# Designing a nanobody against an AlpA family regulator

The target is an AlpA family phage regulatory protein from Burkholderiales, and the sequence shown may be one domain of it. The binder is a nanobody, numbered sequentially along its chain.

Target sequence: MEKLQALQVEMPQAGYIRQAGLLEVLPISPATLWRWVNKDAFPKPVKLSSRVTAWRFDEVRCWLQANG

Starting nanobody: QVQLQESGGGLVQAGGSLRLSCAASGNIGIIIEFGWYRQAPGKERELVASITNYGRTNYADSVKGRFTISRDNAKNTVYLQMNSLKPEDTAVYYCAAEILLPSGRVEPGGTEYPYWGQGTQVTVSS

Predicted starting complex, target first:
Amino acid sequence: MEKLQALQVEMPQAGYIRQAGLLEVLPISPATLWRWVNKDAFPKPVKLSSRVTAWRFDEVRCWLQANG
Amino acid sequence: QVQLQESGGGLVQAGGSLRLSCAASGNIGIIIEFGWYRQAPGKERELVASITNYGRTNYADSVKGRFTISRDNAKNTVYLQMNSLKPEDTAVYYCAAEILLPSGRVEPGGTEYPYWGQGTQVTVSS
């Protein structure tokens, strides 16, 4: 309860986060993150360029709020 | 200290319907996915249906068109509407879930279904 609630309150309102930063905030394995993405259980990332893939903070925040 | 509790099982004649429910309680953060499994005597446990927190569903071929999985996230509850029941649907039905705990911790090793209910018997007579 407390860590997920703290993440919901402290998440930025806008911007992007790459995988490494996302996994610091959401302490799961990379394998778990991509398993959730691939089965439509977590927001899909966007490509900011051909070499940069990131998640929208607003989508991650909404995901936390909708499920918490 | 997460618990899953199934209900709605029973005896029904072939062609009939049952609706199973499973309520999750305890220290729940986010329920990533619910699954319904069944195990008939002498057989291996099989996935019947699953539903993610975004509502994506999957069904075993043997139940497509007859069973519908749904969830109510506000109640932490998953349902299985079973229509046109056949004797071969007779089994113990288990609710299972992948859950992210409020601490931000997920089950070790990323295992999909670490939480299971005790099961509810469904018996379909001819």

The target site combines hydrophobic helix residues (Leu4, Trp36, Trp63), the positively charged Arg35 and Lys39, and a loop from Asp40 to Pro43. Every structure and outcome here is a computational prediction, and none comes from an assay.

Each trial mutates the reference, meaning the best design so far, and is compared with it. All mutations are in the nanobody.

## Trial 1

Pro102 in CDR3 forms a backbone hydrogen bond with target Leu4. What does P102M do?

Result: The predicted effect is positive, and this variant becomes the reference. Met102 keeps that bond, adds one to the backbone of target Lys3, and packs against Glu2 and Leu4. Methionine probably helps by offering a flexible hydrophobic side chain and the backbone NH that proline lacks.

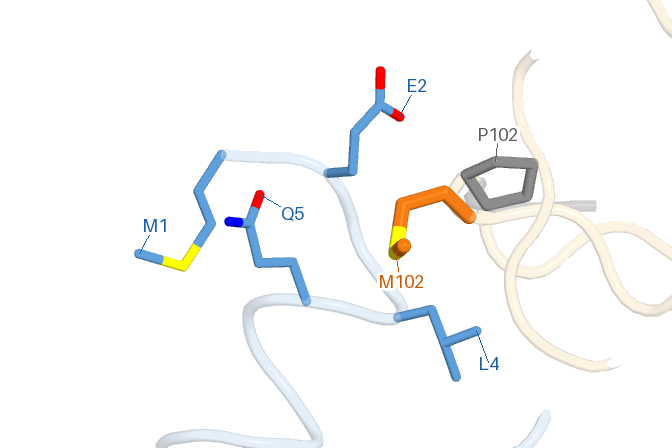
P102M near target Met1, Glu2, Leu4 and Gln5, with the old side chain gray, the new one orange and target residues blue. Throughout, dashed lines are the polar contacts of just the one model drawn; some don't hold up in repeat predictions, and the text doesn't count them.

## Trial 2

Asn53 in CDR2 rests on target Ala41 and hydrogen-bonds to its backbone. Glu98 in CDR3 forms salt bridges with target Arg35 and Lys39, and both touches and hydrogen-bonds to Trp36. How do N53I and E98R fare together?

Result: Computed binding goes down sharply, and no reliable pose emerges. Isoleucine's side chain cannot hydrogen-bond, and arginine would face two positive charges. Either could be responsible.

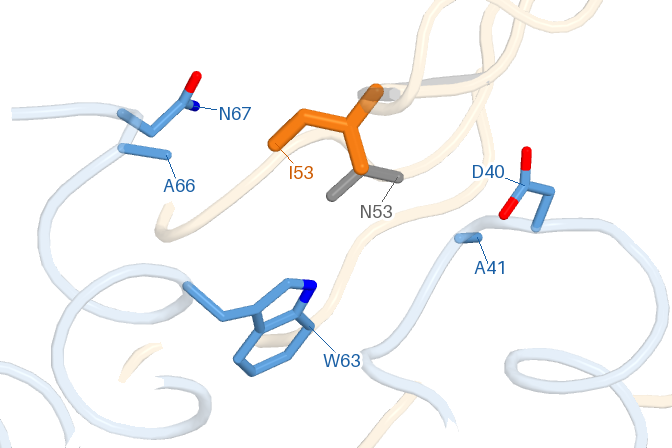
N53I, overlaid on the reference pose, with target Asp40, Ala41, Trp63, Ala66 and Asn67.

## Trial 3

Ile31 in CDR1 has no consistent target contact, while Asn53 bonds to the backbone of target Ala41. What follows from I31K with N53D?

Result: The predicted effect is strongly negative, leaving the nanobody's placement uncertain. Aspartate has asparagine's shape but cannot donate a side-chain hydrogen bond, and it brings negative charge near target Asp40. Lys31 may also contribute.

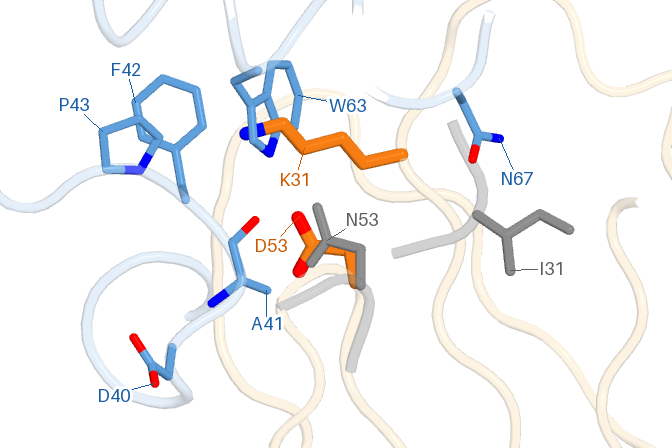
N53D and I31K, overlaid on the reference pose, near target Asp40 to Pro43, Trp63 and Asn67.

## Trial 4

Ile30 in CDR1 lies against target Trp63, Leu64 and Asn67. Tyr54 in CDR2 covers target Asp40 to Pro43 and Trp63. What happens with I30W and Y54H?

Result: Computed binding falls a long way, with no dependable model of the complex. Tryptophan may be too bulky for its place, or histidine too polar for the patch that tyrosine covers.

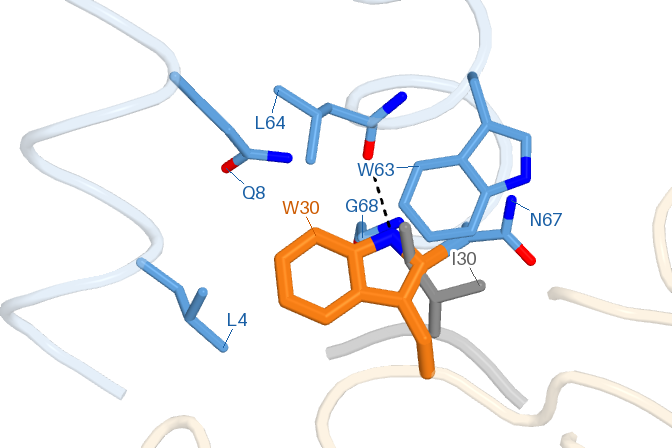
I30W with target Leu4, Gln8, Trp63, Leu64, Asn67 and Gly68.

## Trial 5

Asn53 bonds to target Ala41, and its neighbor Tyr54 touches the surrounding loop and Trp63. How does the design respond to N53P and Y54L?

Result: The predicted effect is very negative. Leu54 keeps tyrosine's partners, and Pro53 touches target Ala41 and Asn67 but makes no hydrogen bond. Nanobody Thr52, Leu100 and Met102 lose packing against target Lys39, Trp63 and Glu2, respectively. The missing bond and proline's rigid backbone are plausible causes.

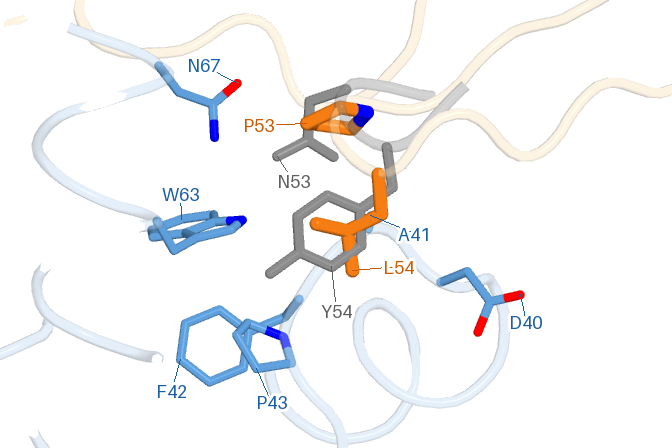
Y54L and N53P beside target Asp40 to Pro43, Trp63 and Asn67.

## Trial 6

Gly29 in CDR1 only grazes target Leu4 and Asn67, while Leu100 in CDR3 sits against target Leu4, Trp36 and Trp63. What is the effect of G29S with L100D?

Result: Computed binding drops steeply, and the pose is unresolved. Placing a charge among three hydrophobic side chains is probably costly, though losing glycine's flexibility could matter too.

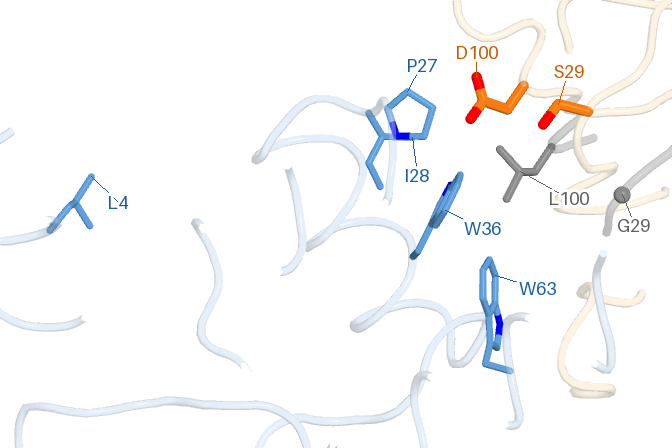
L100D and G29S with target Leu4, Pro27, Ile28, Trp36 and Trp63.

## Trial 7

Ile31 makes no lasting target contact, and Tyr54 spans target Asp40 to Pro43 and Trp63. How do I31T and Y54L perform?

Result: Computed binding goes up, and both mutations enter the reference. Thr31 also lacks a steady contact, and Leu54 keeps all of tyrosine's partners except Pro43. Nanobody Thr52 gains packing on target Asp40, while Ile30 loses Leu64. These contacts do not explain the gain or show which mutation earns it. Leucine is evidently acceptable at 54, which points to Pro53 as the problem in trial 5.

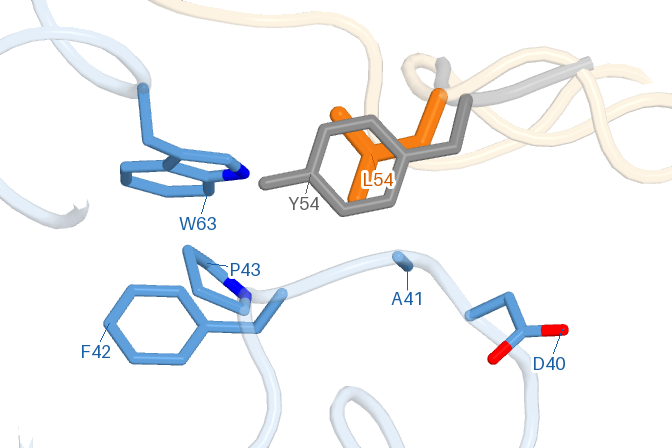
Y54L against target Asp40 to Pro43 and Trp63.

## Trial 8

Thr52 in CDR2 touches target Lys39, Asp40 and Ala41 and hydrogen-bonds to the Asp40 backbone. Asn53 rests on target Ala41. What do T52D and N53F do?

Result: The predicted effect is heavily negative, and no convincing pose is found. Asp52 might be repelled by target Asp40, and Phe53 might crowd the loop.

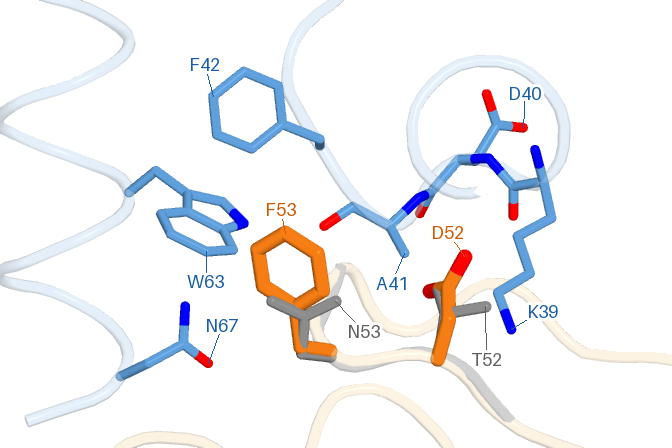
T52D and N53F, overlaid on the reference pose, with target Lys39 to Phe42, Trp63 and Asn67.

## Trial 9

Gly29 lightly brushes target Leu4 and Asn67. Arg56 in CDR2 packs against target Asp40 and forms a salt bridge with it. What comes of G29P with R56I?

Result: Computed binding goes far down. Ile56 still touches Asp40 but cannot pair with its charge, and Pro29 just reaches target Asn67 and Gly68. Nanobody Thr52, Asn53 and Leu100 lose packing on target Lys39, Ala41 and Leu4, respectively. The lost salt bridge, a stiffened CDR1 or both may unsettle the fit.

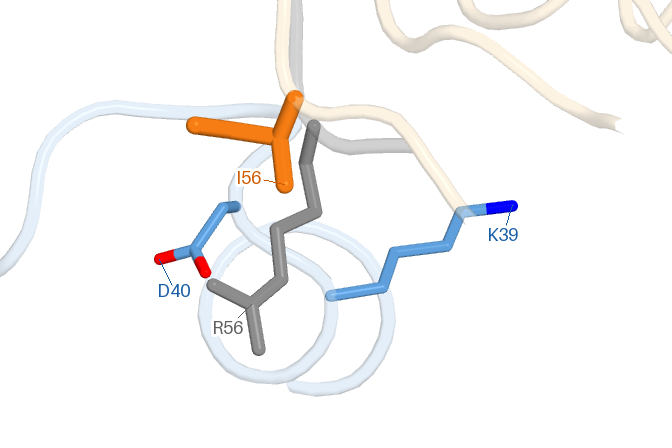
R56I beside target Lys39 and Asp40.

## Trial 10

Leu54 contacts target Asp40, Ala41, Phe42 and Trp63, and Val106 in CDR3 contacts target Trp36. How do L54F and V106L compare with the reference?

Result: The predicted effect is positive, so both are carried forward. Phe54 extends the contact to target Pro43, and Leu106 stays on Trp36. Nanobody Met102 regains its backbone bond to target Lys3, while Thr52 loses packing on Asp40. The larger hydrophobic side chains may fill the interface better, but their contributions cannot be separated.

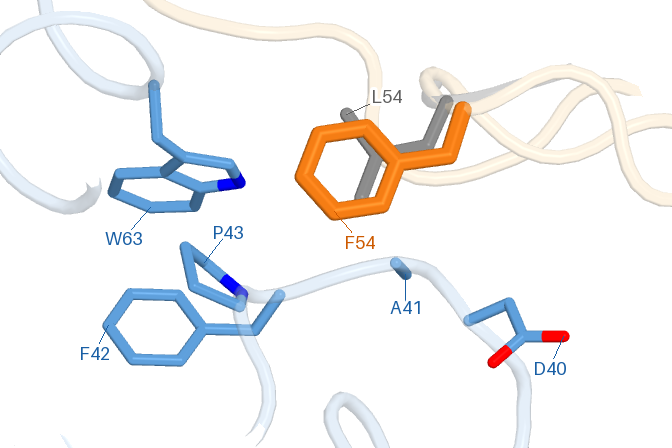
L54F against target Asp40 to Pro43 and Trp63.

## Trial 11

Asn53 both packs on target Ala41 and bonds to its backbone, whereas Thr111 in CDR3 has no regular target contact. What happens with N53S and T111N?

Result: Computed binding goes down. Ser53 keeps the backbone bond and adds a hydrogen bond to target Trp63, but no longer packs on Ala41. Asn111 finds no steady partner, and nanobody Ile30 regains target Leu64. The lost packing may outweigh the new contacts.

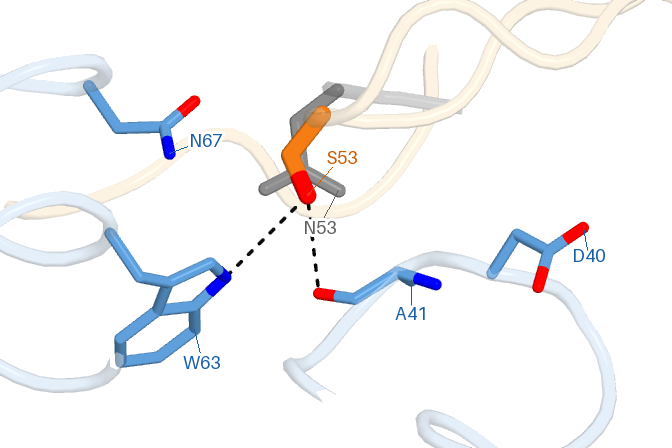
N53S with target Asp40, Ala41, Trp63 and Asn67.

## Trial 12

The reference retains Asn53, with its packing and hydrogen bond at target Ala41. What does N53S do alone?

Result: The predicted effect is strongly negative. Ser53 bonds to the Ala41 backbone without packing on that residue, and nanobody Ile30 again picks up target Leu64. This isolates position 53 and suggests that the hydrogen bond is not enough without asparagine's extra bulk. The bond to Trp63 seen in trial 11 is absent, perhaps explaining the larger drop.

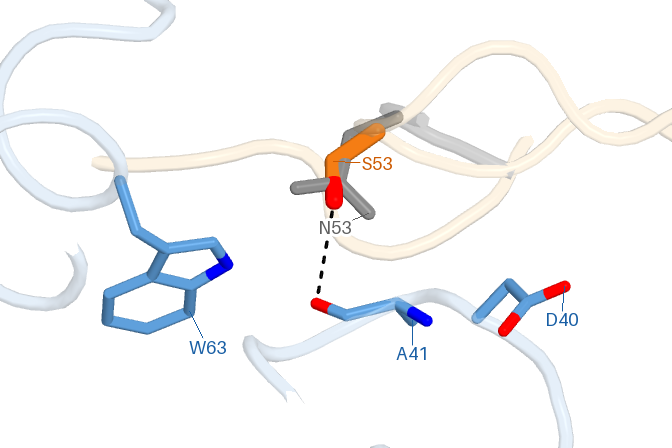
N53S with target Asp40, Ala41 and Trp63.

## Trial 13

Ser103 in CDR3 makes only glancing contact with target Glu2 and Lys3, and Asn53 sits on target Ala41. What is the outcome of N53S with S103D?

Result: Computed binding decreases greatly. Ser53 keeps only the backbone bond, and Asp103 remains peripheral, with no salt bridge to Lys3. Nanobody Ile30 gains target Leu64 and Asn67, while Met102 loses packing on Leu4. N53S alone could account for the drop.

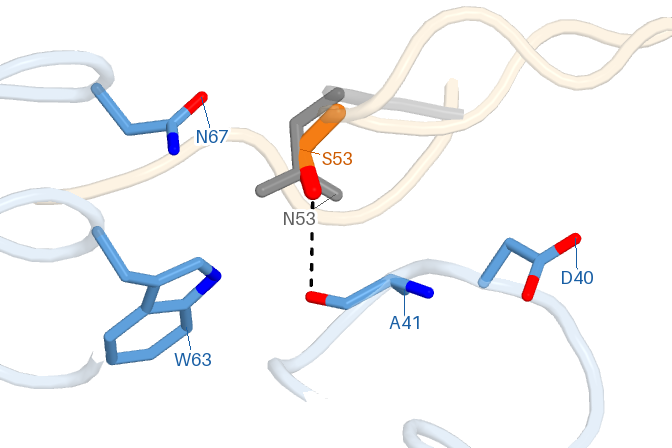
N53S with target Asp40, Ala41, Trp63 and Asn67.

## Trial 14

Phe54 lies across target Asp40 to Pro43 and Trp63. How does F54V fare?

Result: The predicted effect is negative and large. Val54 touches only Asp40. Nanobody Thr52 trades packing on target Lys39 for Asp40, and Ile30 gains Asn67. Valine appears too short to cover the patch that leucine, tyrosine and phenylalanine can reach.

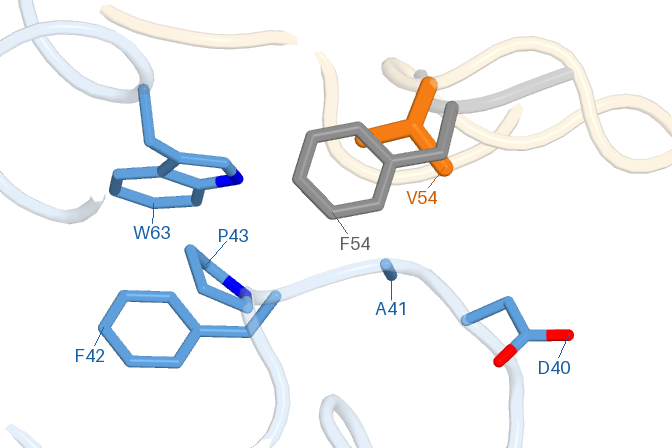
F54V beside target Asp40 to Pro43 and Trp63.

## Trial 15

In CDR1, Ile30 leans on target Trp63 and Ile32 on target Trp36. What follows from I30L with I32A?

Result: Computed binding goes down markedly, without a trustworthy pose. Alanine probably leaves a gap at Trp36, and leucine's different branching may fit Trp63 less well. Neither mutation is tested alone.

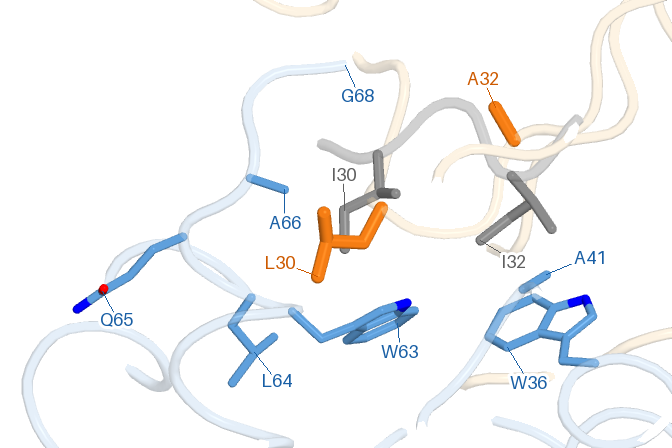
I30L and I32A, overlaid on the reference pose, with target Trp36, Ala41, Trp63 to Ala66 and Gly68.

## Trial 16

Ile32 and Glu98 both contact target Trp36, and Glu98 also hydrogen-bonds to it and pairs with target Arg35 and Lys39. What do I32Y and E98Q do?

Result: The predicted effect is severely negative, and the complex cannot be modelled with confidence. Glutamine lacks the charge for salt bridges, and tyrosine may be too large beside Trp36. Either could explain the loss.

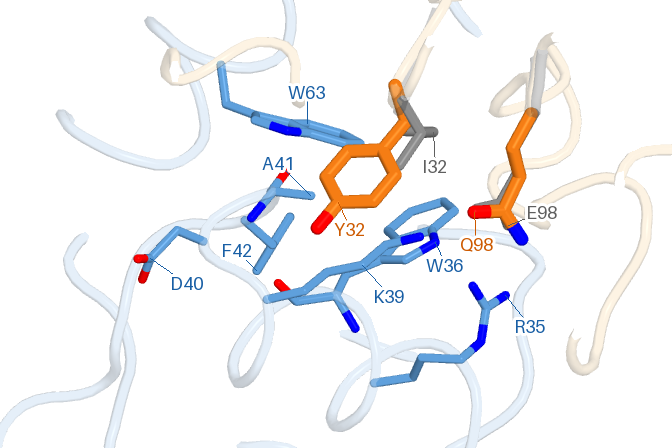
I32Y and E98Q, overlaid on the reference pose, with target Arg35, Trp36, Lys39 to Phe42 and Trp63.

## The best design

The best design comes from trial 10 and differs from the start by I31T, Y54F, P102M and V106L. Its predicted binding is far better than the starting nanobody's, and its interface is modelled with confidence.

Final nanobody: QVQLQESGGGLVQAGGSLRLSCAASGNIGITIEFGWYRQAPGKERELVASITNFGRTNYADSVKGRFTISRDNAKNTVYLQMNSLKPEDTAVYYCAAEILLMSGRLEPGGTEYPYWGQGTQVTVSS

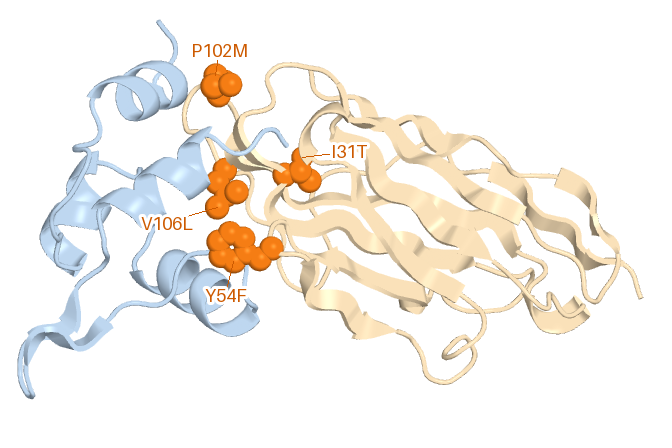
The whole final complex, with the target pale blue, the nanobody pale orange and side chains that differ from the start as orange spheres.

## What this target wants

The predictions favor hydrophobic side chains of the right size against the target's helices: nanobody Ile30 on Trp63, Ile32 and Leu106 on Trp36, and Leu100 against Leu4 and Trp63. At the target's N-terminus they prefer methionine to proline at nanobody position 102, where it provides both packing and backbone hydrogen bonds.

Against the target loop from Asp40 to Pro43, they favor nanobody Thr52 and Asn53 for bonding to the backbone, with asparagine also packing on Ala41. Position 54 calls for a large hydrophobic side chain, phenylalanine in the best design. Charges are matched around this patch: nanobody Glu33 pairs with target Lys39, Glu98 with Arg35 and Lys39, and Arg56 with Asp40.

The clearest things to avoid are serine at 53 and valine at 54, each unfavorable alone in the predictions, and every other replacement tried for Asn53 also appears in a poorer design. Paired mutations give less certain warnings against removing salt bridges, placing a charge at 100, putting aspartate at 52, replacing Gly29 or reshaping the isoleucines at 30 and 32.